# Shaping a nanobody against RlpA

The target is RlpA, a bacterial endolytic peptidoglycan transglycosylase that cuts glycan strands in the cell wall.

Target sequence: MRIALTLLASLLLGACASQDVVDPQGYRAEGQASWYGAKHHGRKTASGERFDQNALTAAHRQLPFGTRVKVTNLRNGKQVAVRINDRGPYSRGRLIDVSRAAAEQLDMLRQGVAPVRIEALDD

Starting nanobody: QLQLVESGGGLVQAGGSLRLSCTASGSQDWMGWFRQGPGKEREFVASIISDQGSTYYVDSVKGRFTISRDNAKNTLYLQMNSLKSEDTAVYYCAALVAGSTNNDPHWGKGTRVTVSS

Here is the predicted structure of the unmutated complex.
């Protein structure tokens, strides 16, 4: 298990910087998106924030929490900006899991999955 | 307003090739091809994003169709090779306006492709 949050406040937590966390500057990736089912609503995410299916949020394996990404559904061109607040998905071929609200804007609720491109935003 | 004009459809023998073109009158972030076969709903074929050309294809056309874009001419292409009878359809160009939050695509009027055996 990673070091407690109080250790993240010091420079000595440089050793606790995850090798899996990537620089969001210029980050782009393509892969499959899916979306969280309603039974996840209210459960704690990896960031400690509770999942709200009505908020524009997503899970990603390596982007820092708080990173905003633009998600483009490659089948229809629909786009939404989401904030990374969770880790995963870990299944092969899965790039990102979005909230229900984000999946509605991407028009992917019925299909459950969509091919997407994601791009980190400079905010 | 954004206008899309398709061309290049026609009658072709199975195994043959056609190249469809779609000339746009504005700036677009995303462009794609859809098709509607007899008695079917309009279905996605291929898409391209405007910057460095992320492309995506429906499985049934991978390896046979190539989507591309000439940014100087604001023209979208679909190179269709190894055509099959099931590729017979009206092909529609679609685009989303650059910088718009409107998720409704603009559509061309379509160009007919008939593949005979």
């Amino acid at each position: 298990m990673r070091i407690a949050l109080t250790l993240l406040a010091s420079l000595l937590l440089g050793a606790c910087a995850s090798q899996d966390v990537v620089d969001p500057q210029g980050y782009r990736a393509e892969g499959q998106a899916s979306w969280y089912g309603a039974k996840h609503h209210g459960r704690k995410t990896a960031s400690g924030e509770r999942f709200d299916q009505n908020a524009l949020t997503a899970a990603h394996r390596q982007l820092p929490f708080g990173t905003r990404v633009k998600v483009t559904n490659l089948r229809n061109g629909k786009q939404v900006a989401v904030r990374i607040n969770d880790r995963g998905p870990y299944s092969r071929g899965r790039l990102i899991d979005v909230s229900r609200a984000a999946a509605e804007q991407l028009d992917m609720l019925r299909q459950g999955v969509a091919p997407v491109r994601i791009e980190a935003l400079d905010d | 307003q954004l206008q899309l004009v398709e061309s290049g459809g026609g009658l072709v023998q199975a195994g043959g090739s056609l190249r469809l073109s779609c000339t746009a009158s504005g700036s677009q972030d995303w462009m794609g091809w859809f098709r509607q076969g007899p008695g079917k709903e309009r279905e996605f074929v291929a898409s391209i994003i405007s910057d460095q050309g992320s492309t995506y294809y429906v499985d049934s056309v991978k390896g046979r169709f190539t989507i591309s874009r000439d940014n100087a001419k604001n023209t979208l292409y679909l190179q269709m090779n190894s055509l099959k009878s099931e590729d017979t359809a009206v092909y529609y160009c679609a685009a989303l306006v650059a910088g718009s939050t409107n998720n409704d695509p603009h559509w061309g009027k379509g160009t007919r492709v008939t593949v005979s055996s």

The site on RlpA comprises a loop of Leu74, Arg75 and Asn76, strand residues including Arg28, Glu30, Gly77, Lys78, Gln79, Pro115 and Arg117, and the helix residue Gln105. Numbering runs sequentially along each chain, without an antibody scheme.

All structures and shifts in binding here are computed, and none has been checked by experiment. Every substitution is in the nanobody, and each mutant is built on and compared with the running best, initially the starting sequence.

## Ile49Tyr

Q: Ile49 rests against the target's Leu74 and Arg117. Should Ile49Tyr go into the affinity-maturation round?

A: No; it is predicted to undermine binding, so isoleucine stays. The mutant has no reliable pose, perhaps because an aromatic ring is too bulky for this space.

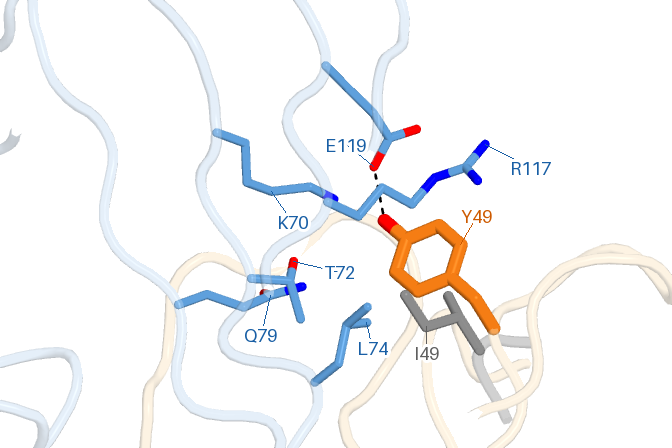
Ile49Tyr, with the old side chain gray, the new one orange and target residues blue, including Leu74 and Arg117. Throughout, dashed lines are the polar contacts of just the one model drawn; the discussion ignores those that don't recur across predictions.

## Ser50Thr and Thr101Asp

Q: Neither Ser50 nor Thr101 touches RlpA steadily. Is the mutant with Ser50Thr and Thr101Asp a stronger binder?

A: No, it is predicted to be weaker, and both are dropped. Its placement becomes uncertain, which the contacts do not explain.

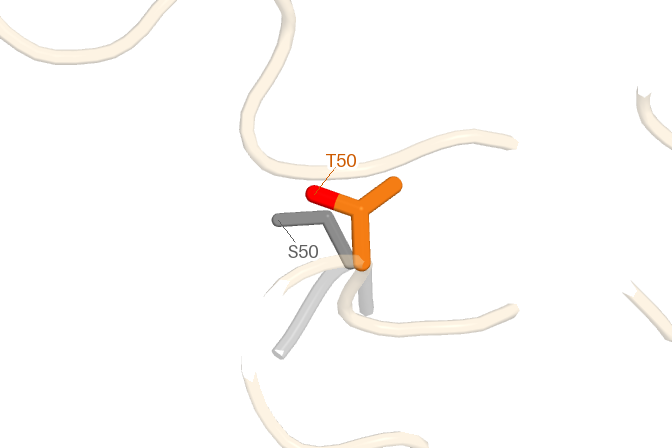
Ser50Thr, with no target residue near enough to draw.

## Tyr56Ile and Asn103Gln

Q: Tyr56 lies against RlpA's Leu74 and Pro115 and hydrogen-bonds to Arg75, while the nanobody's Asn103 bonds to the target's Lys78 and Gln105 backbone. With Tyr56Ile and Asn103Gln, does the binder become less sticky?

A: Yes, less sticky by prediction, so neither is kept. No dependable pose emerges. Losing the ring or lengthening the amide could each spoil the fit.

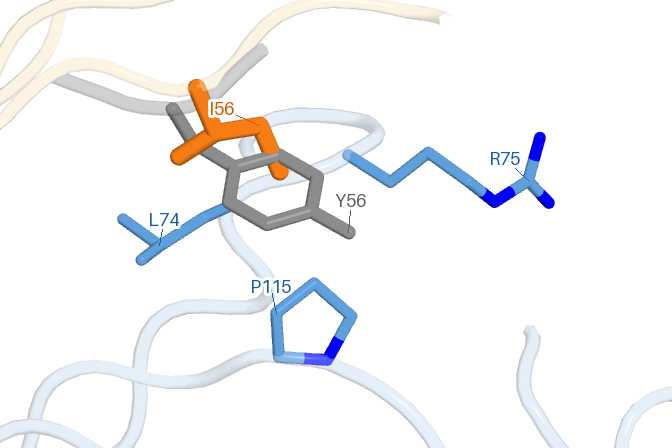
Tyr56Ile beside the target's Leu74, Arg75 and Pro115.

## Trp30Asn

Q: Trp30 hydrogen-bonds to the backbone of RlpA's Leu74 and covers Asn76 and Gly77. Is the binder improved by Trp30Asn?

A: It appears not; computed binding worsens, and tryptophan stays. The complex cannot be modelled with confidence. Asparagine can donate a hydrogen bond, but probably cannot replace the indole's broad face against the loop.

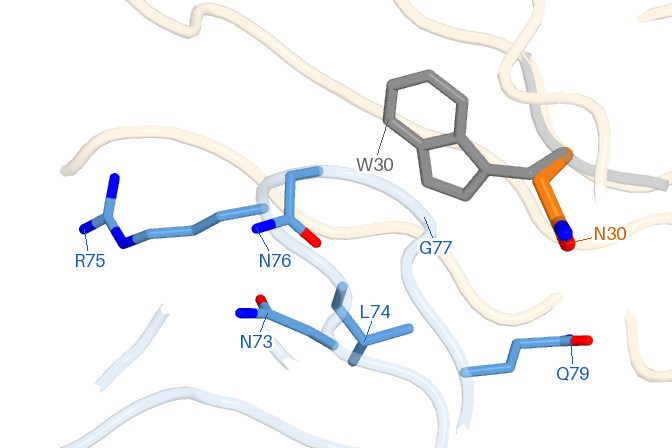
Trp30Asn laid onto the earlier pose, near the target's Leu74, Asn76 and Gly77.

## Trp30Met and Tyr56Val

Q: Trp30 and Tyr56 both bond to and lean on RlpA's Leu74 loop. Do Trp30Met and Tyr56Val strengthen or weaken the complex?

A: They weaken it in the prediction and are set aside. No clear binding geometry remains. Hydrophobic character alone seems insufficient at one or both positions.

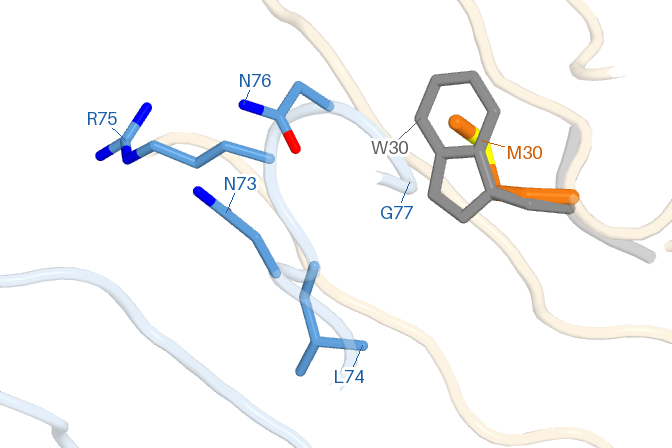
Trp30Met laid onto the earlier pose, beside target residues Asn73 through Gly77.

## Asn102Asp and Asp104Tyr

Q: Asn102 and Asp104 have no lasting target contacts. Should Asn102Asp and Asp104Tyr go forward?

A: No; the pair is expected to undermine binding. The pose is uncertain, and there is no direct contact at either position whose loss would explain it.

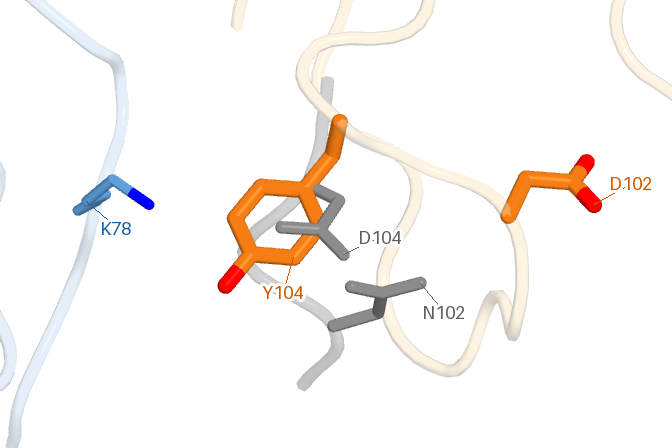
Asn102Asp and Asp104Tyr laid onto the earlier pose, near the target's Lys78.

## Ile49Phe

Q: Ile49 still meets RlpA's Leu74 and Arg117. Is the Ile49Phe mutant a stronger binder?

A: No, it is modelled as weaker, and the start remains the running best. As with tyrosine, no trustworthy pose results, suggesting that the trouble is the ring more than the hydroxyl.

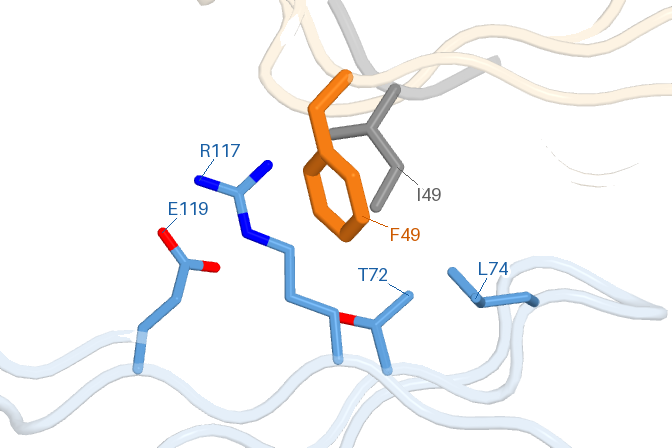
Ile49Phe among the target's Thr72, Leu74, Arg117 and Glu119.

## Gln52Gly

Q: Gln52 makes no steady contact with RlpA. With Gln52Gly, does the binder become less sticky?

A: No, it is predicted to become far stickier, and this is the new running best. Gly52 only grazes the target's Arg28 and Arg117, but its neighbour Asp51 gains a backbone hydrogen bond to that same Arg117. Glycine allows backbone angles that other residues resist, which may let the nanobody's loop settle against the arginines.

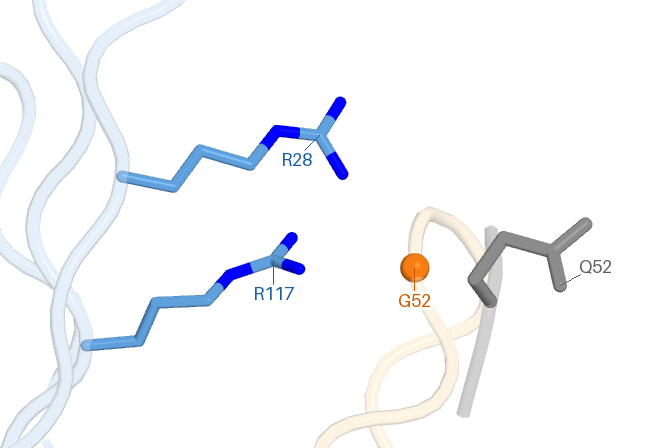
Gln52Gly near the target's Arg28 and Arg117.

## Tyr56Phe and Asn103Trp

Q: Tyr56 now sits against RlpA's Leu74, Arg75 and Pro115, and the nanobody's Asn103 holds the target's Lys78 through packing and a backbone hydrogen bond. Is the binder improved by Tyr56Phe and Asn103Trp?

A: It appears not; predicted binding worsens greatly, and both are dropped. The mutant cannot be placed reliably. The missing hydroxyl, the bulky tryptophan or both could be responsible.

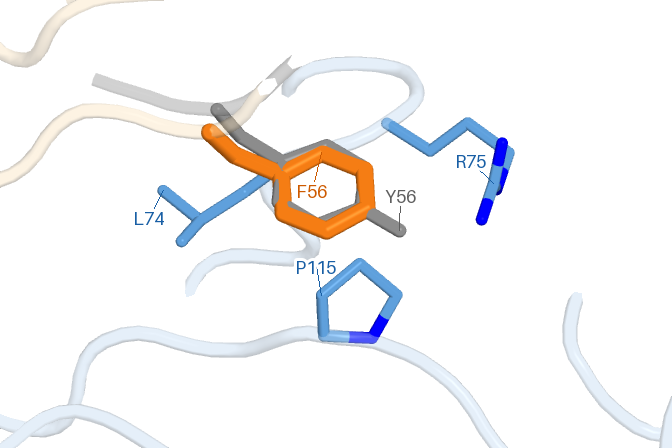
Tyr56Phe beside the target's Leu74, Arg75 and Pro115.

## Asn103Asp

Q: Asn103 contacts RlpA's positively charged Lys78. Does Asn103Asp strengthen or weaken the complex?

A: It weakens the computed complex sharply, so asparagine stays. One might expect a salt bridge, yet no convincing pose forms. Stripping water from the carboxylate may cost more than the lysine repays.

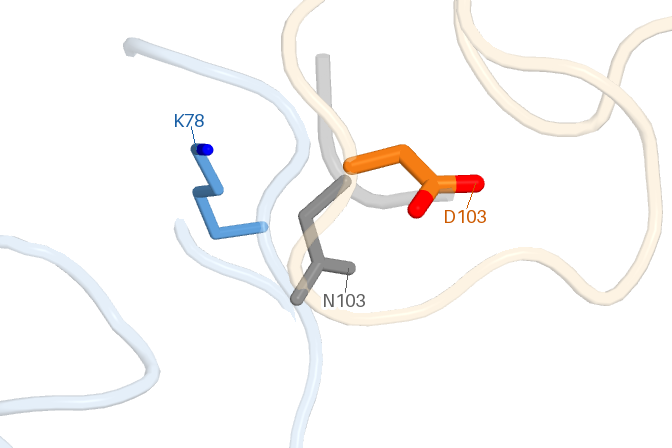
Asn103Asp next to the target's Lys78.

## Ile49Gln and Tyr56Phe

Q: Ile49 touches RlpA's Thr72, Leu74 and Arg117, while the nanobody's Tyr56 covers the target's Leu74, Arg75 and Pro115. Should Ile49Gln and Tyr56Phe enter affinity maturation?

A: No; they are predicted to undermine binding severely. The pose becomes unreliable. A polar amide may suit the leucine poorly, although Tyr56Phe appears in two large losses and could share the blame.

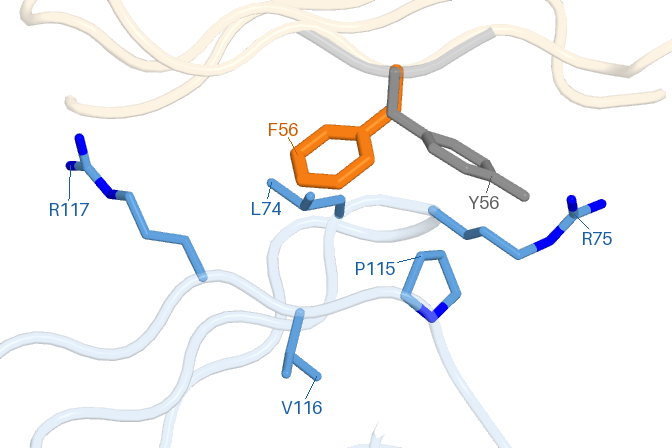
Tyr56Phe laid onto the earlier pose, near the target's Leu74, Arg75 and Pro115.

## Asp29Asn

Q: Asp29 just brushes RlpA's Gln79. Is the Asp29Asn mutant a stronger binder?

A: No, it is computed to be weaker and is not kept. Asn29 makes the same faint contact, while the nanobody's Asp51 loses its salt bridge to the target's Arg28. That loss may matter, but the local contacts do not explain it.

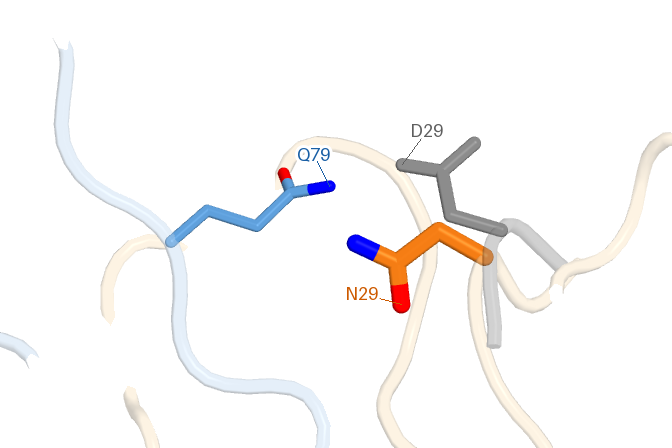
Asp29Asn beside the target's Gln79.

## Ser47Phe and Ser54Arg

Q: Ser47 hydrogen-bonds to RlpA's Leu74 backbone, and Ser54 bonds to the target's Glu30 and touches its Arg117. Do Ser47Phe and Ser54Arg make the binder less sticky?

A: Yes, far less sticky in the prediction, so both serines stay. No credible pose is found. Phenylalanine cannot make serine's side-chain bond, and arginine may crowd or repel the target's Arg117.

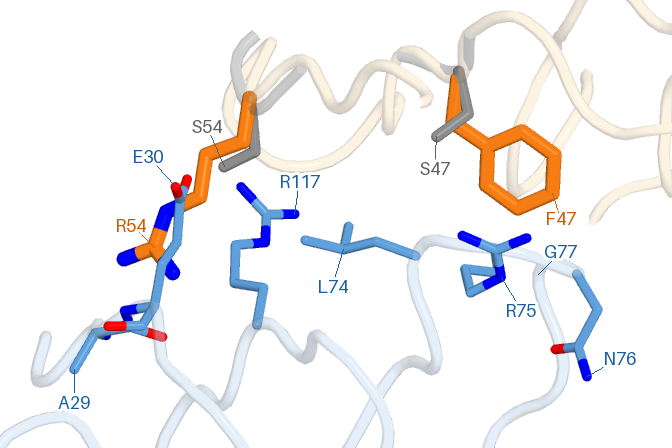
Ser47Phe and Ser54Arg laid onto the earlier pose, near the target's Glu30, Leu74 and Arg117.

## Leu96Arg and Val97Pro

Q: Leu96 leans on RlpA's Gly77, and Val97 has no steady partner there. Is the binder improved by Leu96Arg and Val97Pro?

A: It appears so; predicted binding improves, giving a new running best. Arg96 lies along the target's Gln79 and hydrogen-bonds to it, and the nanobody's Asp29 bonds to it too. Its Asn103 trades the bond to RlpA's Lys78 for bonds to the backbones of Gln79 and Gln105. Arginine's polar reach may help, or proline may stiffen the loop; their shares cannot be separated.

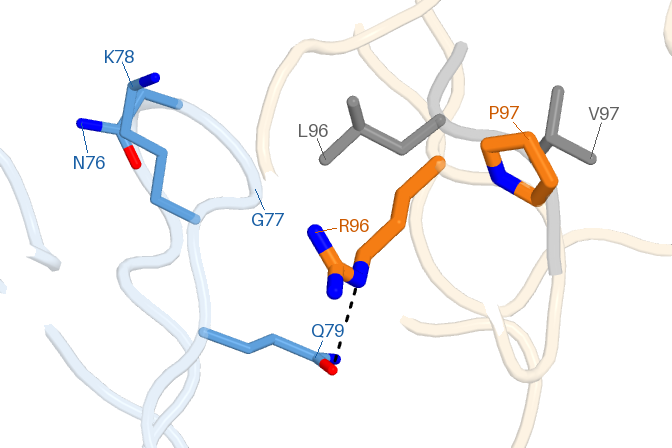
Leu96Arg and Val97Pro near target residues Asn76 through Gln79.

## Asp29Tyr and Ser54Thr

Q: Asp29 bonds to RlpA's Gln79, and Ser54 to RlpA's Glu30 and Arg117. Do Asp29Tyr and Ser54Thr strengthen or weaken the complex?

A: They strengthen it in the model, and both join the running best. Tyr29 covers the target's Gly77 and Gln79 and bonds to the Gly77 backbone. Thr54 keeps serine's bonds and adds packing against the target's Leu74 and Arg117. The nanobody's Arg96 moves from RlpA's Gln79 to its Asn76 backbone and Gly77, and Asn102 replaces Asn103 against the target's Lys78. Both substitutions plausibly bury more surface while still making polar contacts.

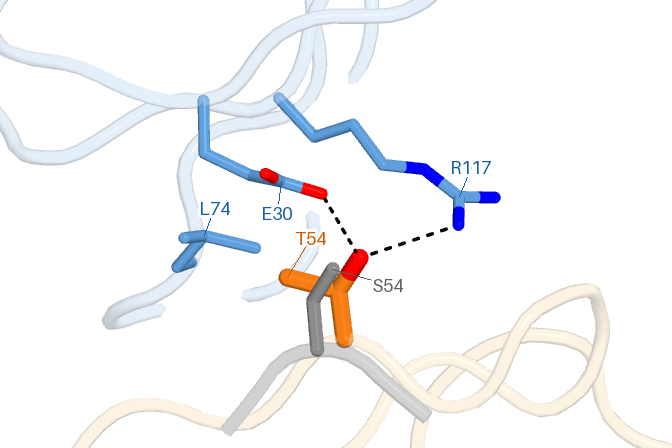
Ser54Thr among the target's Glu30, Leu74 and Arg117.

## Tyr29Thr and Asn102Ile

Q: Tyr29 covers RlpA's Gly77 and Gln79, while Asn102 touches the target's Lys78 and bonds to its Gln79 and Gln105 backbones. Should Tyr29Thr and Asn102Ile be carried forward?

A: No; they are expected to undermine binding. Thr29 hardly reaches the target's Gln79, Ile102 has no stable contact, and Arg96 swings back to that glutamine. Losing either the ring or the amide could account for the decline.

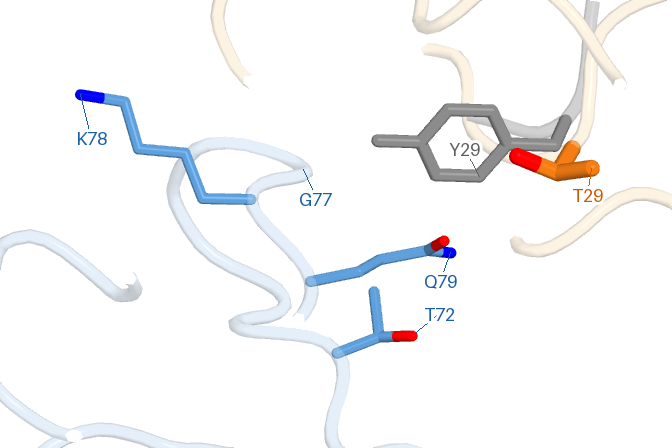
Tyr29Thr near the target's Thr72, Gly77, Lys78 and Gln79.

## Tyr29Asp and Gly52Asn

Q: Tyr29 lies over RlpA's Gly77 and Gln79, and Gly52 skims the target's Arg28 and Arg117. Is the mutant with Tyr29Asp and Gly52Asn a stronger binder?

A: No, it is predicted to be much weaker, and neither is kept. Its pose is unresolved. Earlier designs dock with Asp29, so losing glycine's flexibility is the likelier cause, though it is not tested alone here.

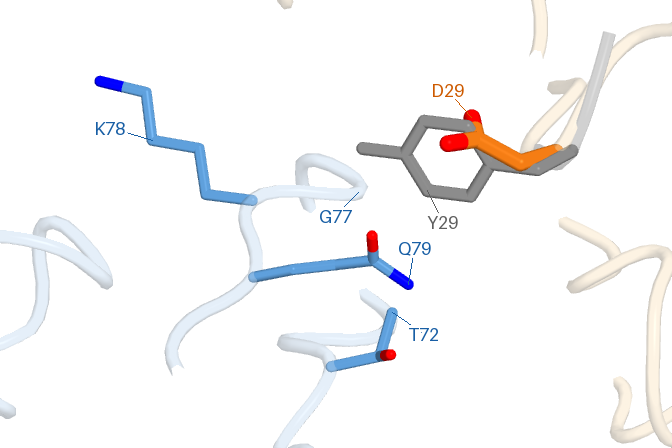
Tyr29Asp laid onto the earlier pose, near the target's Gly77 and Gln79.

## Tyr29Asp and Ile49Leu

Q: Tyr29 bonds to RlpA's Gly77 backbone, and Ile49 meets the target's Leu74 and Arg117. With Tyr29Asp and Ile49Leu, does the binder become less sticky?

A: Yes, less sticky as computed, so the running best stands. Leu49 keeps isoleucine's partners, but Asp29 and Arg96 bond to the target's Gln79 and leave its Gly77, and Thr54 loses packing against RlpA's Arg117. This points toward the lost tyrosine without clearing leucine.

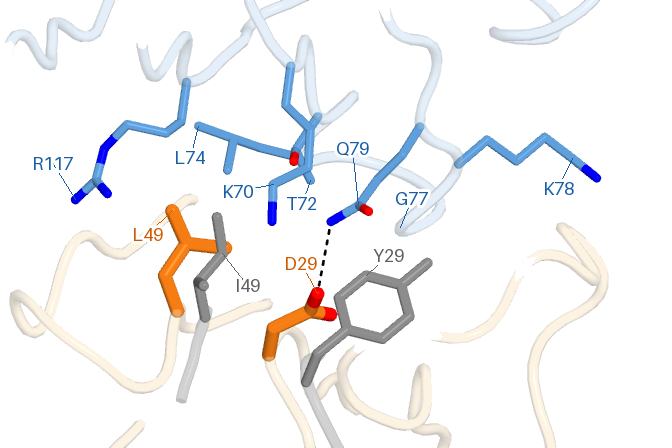
Tyr29Asp and Ile49Leu near the target's Leu74, Gly77, Gln79 and Arg117.

## The overall best design

The best design carries Asp29Tyr, Gln52Gly, Ser54Thr, Leu96Arg and Val97Pro. It is predicted to bind far better than the start, with a confidently modelled interface.

Final sequence: QLQLVESGGGLVQAGGSLRLSCTASGSQYWMGWFRQGPGKEREFVASIISDGGTTYYVDSVKGRFTISRDNAKNTLYLQMNSLKSEDTAVYYCAARPAGSTNNDPHWGKGTRVTVSS

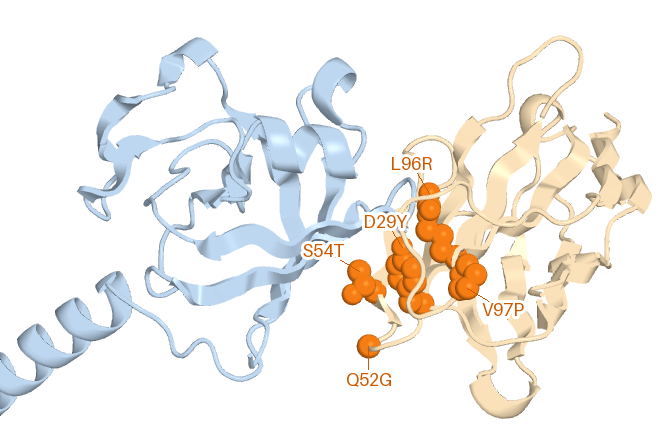
The final complex, with RlpA pale blue, the nanobody pale orange and side chains that differ from the start as orange spheres.

## What RlpA wants from a binder

The predictions favor enclosing the target's Leu74 loop with aromatic side chains at nanobody positions 30, 44 and 56, a small hydroxyl at 47 and a branched aliphatic residue at 49. Phe44, which touches RlpA's Arg75, is supported by its contact alone.

Facing the target's Arg28, Glu30 and Arg117, they favor Asp51 for a salt bridge, Thr54 for hydrogen bonds and packing, and Gly52, the only substitution shown to help on its own. Along the target's Asn76 to Gln79, they favor Tyr29, Arg96 and Asn102, all bonding to target backbone, with Pro97 alongside.

They disfavor rings at nanobody position 49, asparagine at 30 and aspartate at 103. Paired substitutions also caution, less decisively, against replacing Tyr56, enlarging 47 and 54 to bulky residues, or restoring a side chain at 52.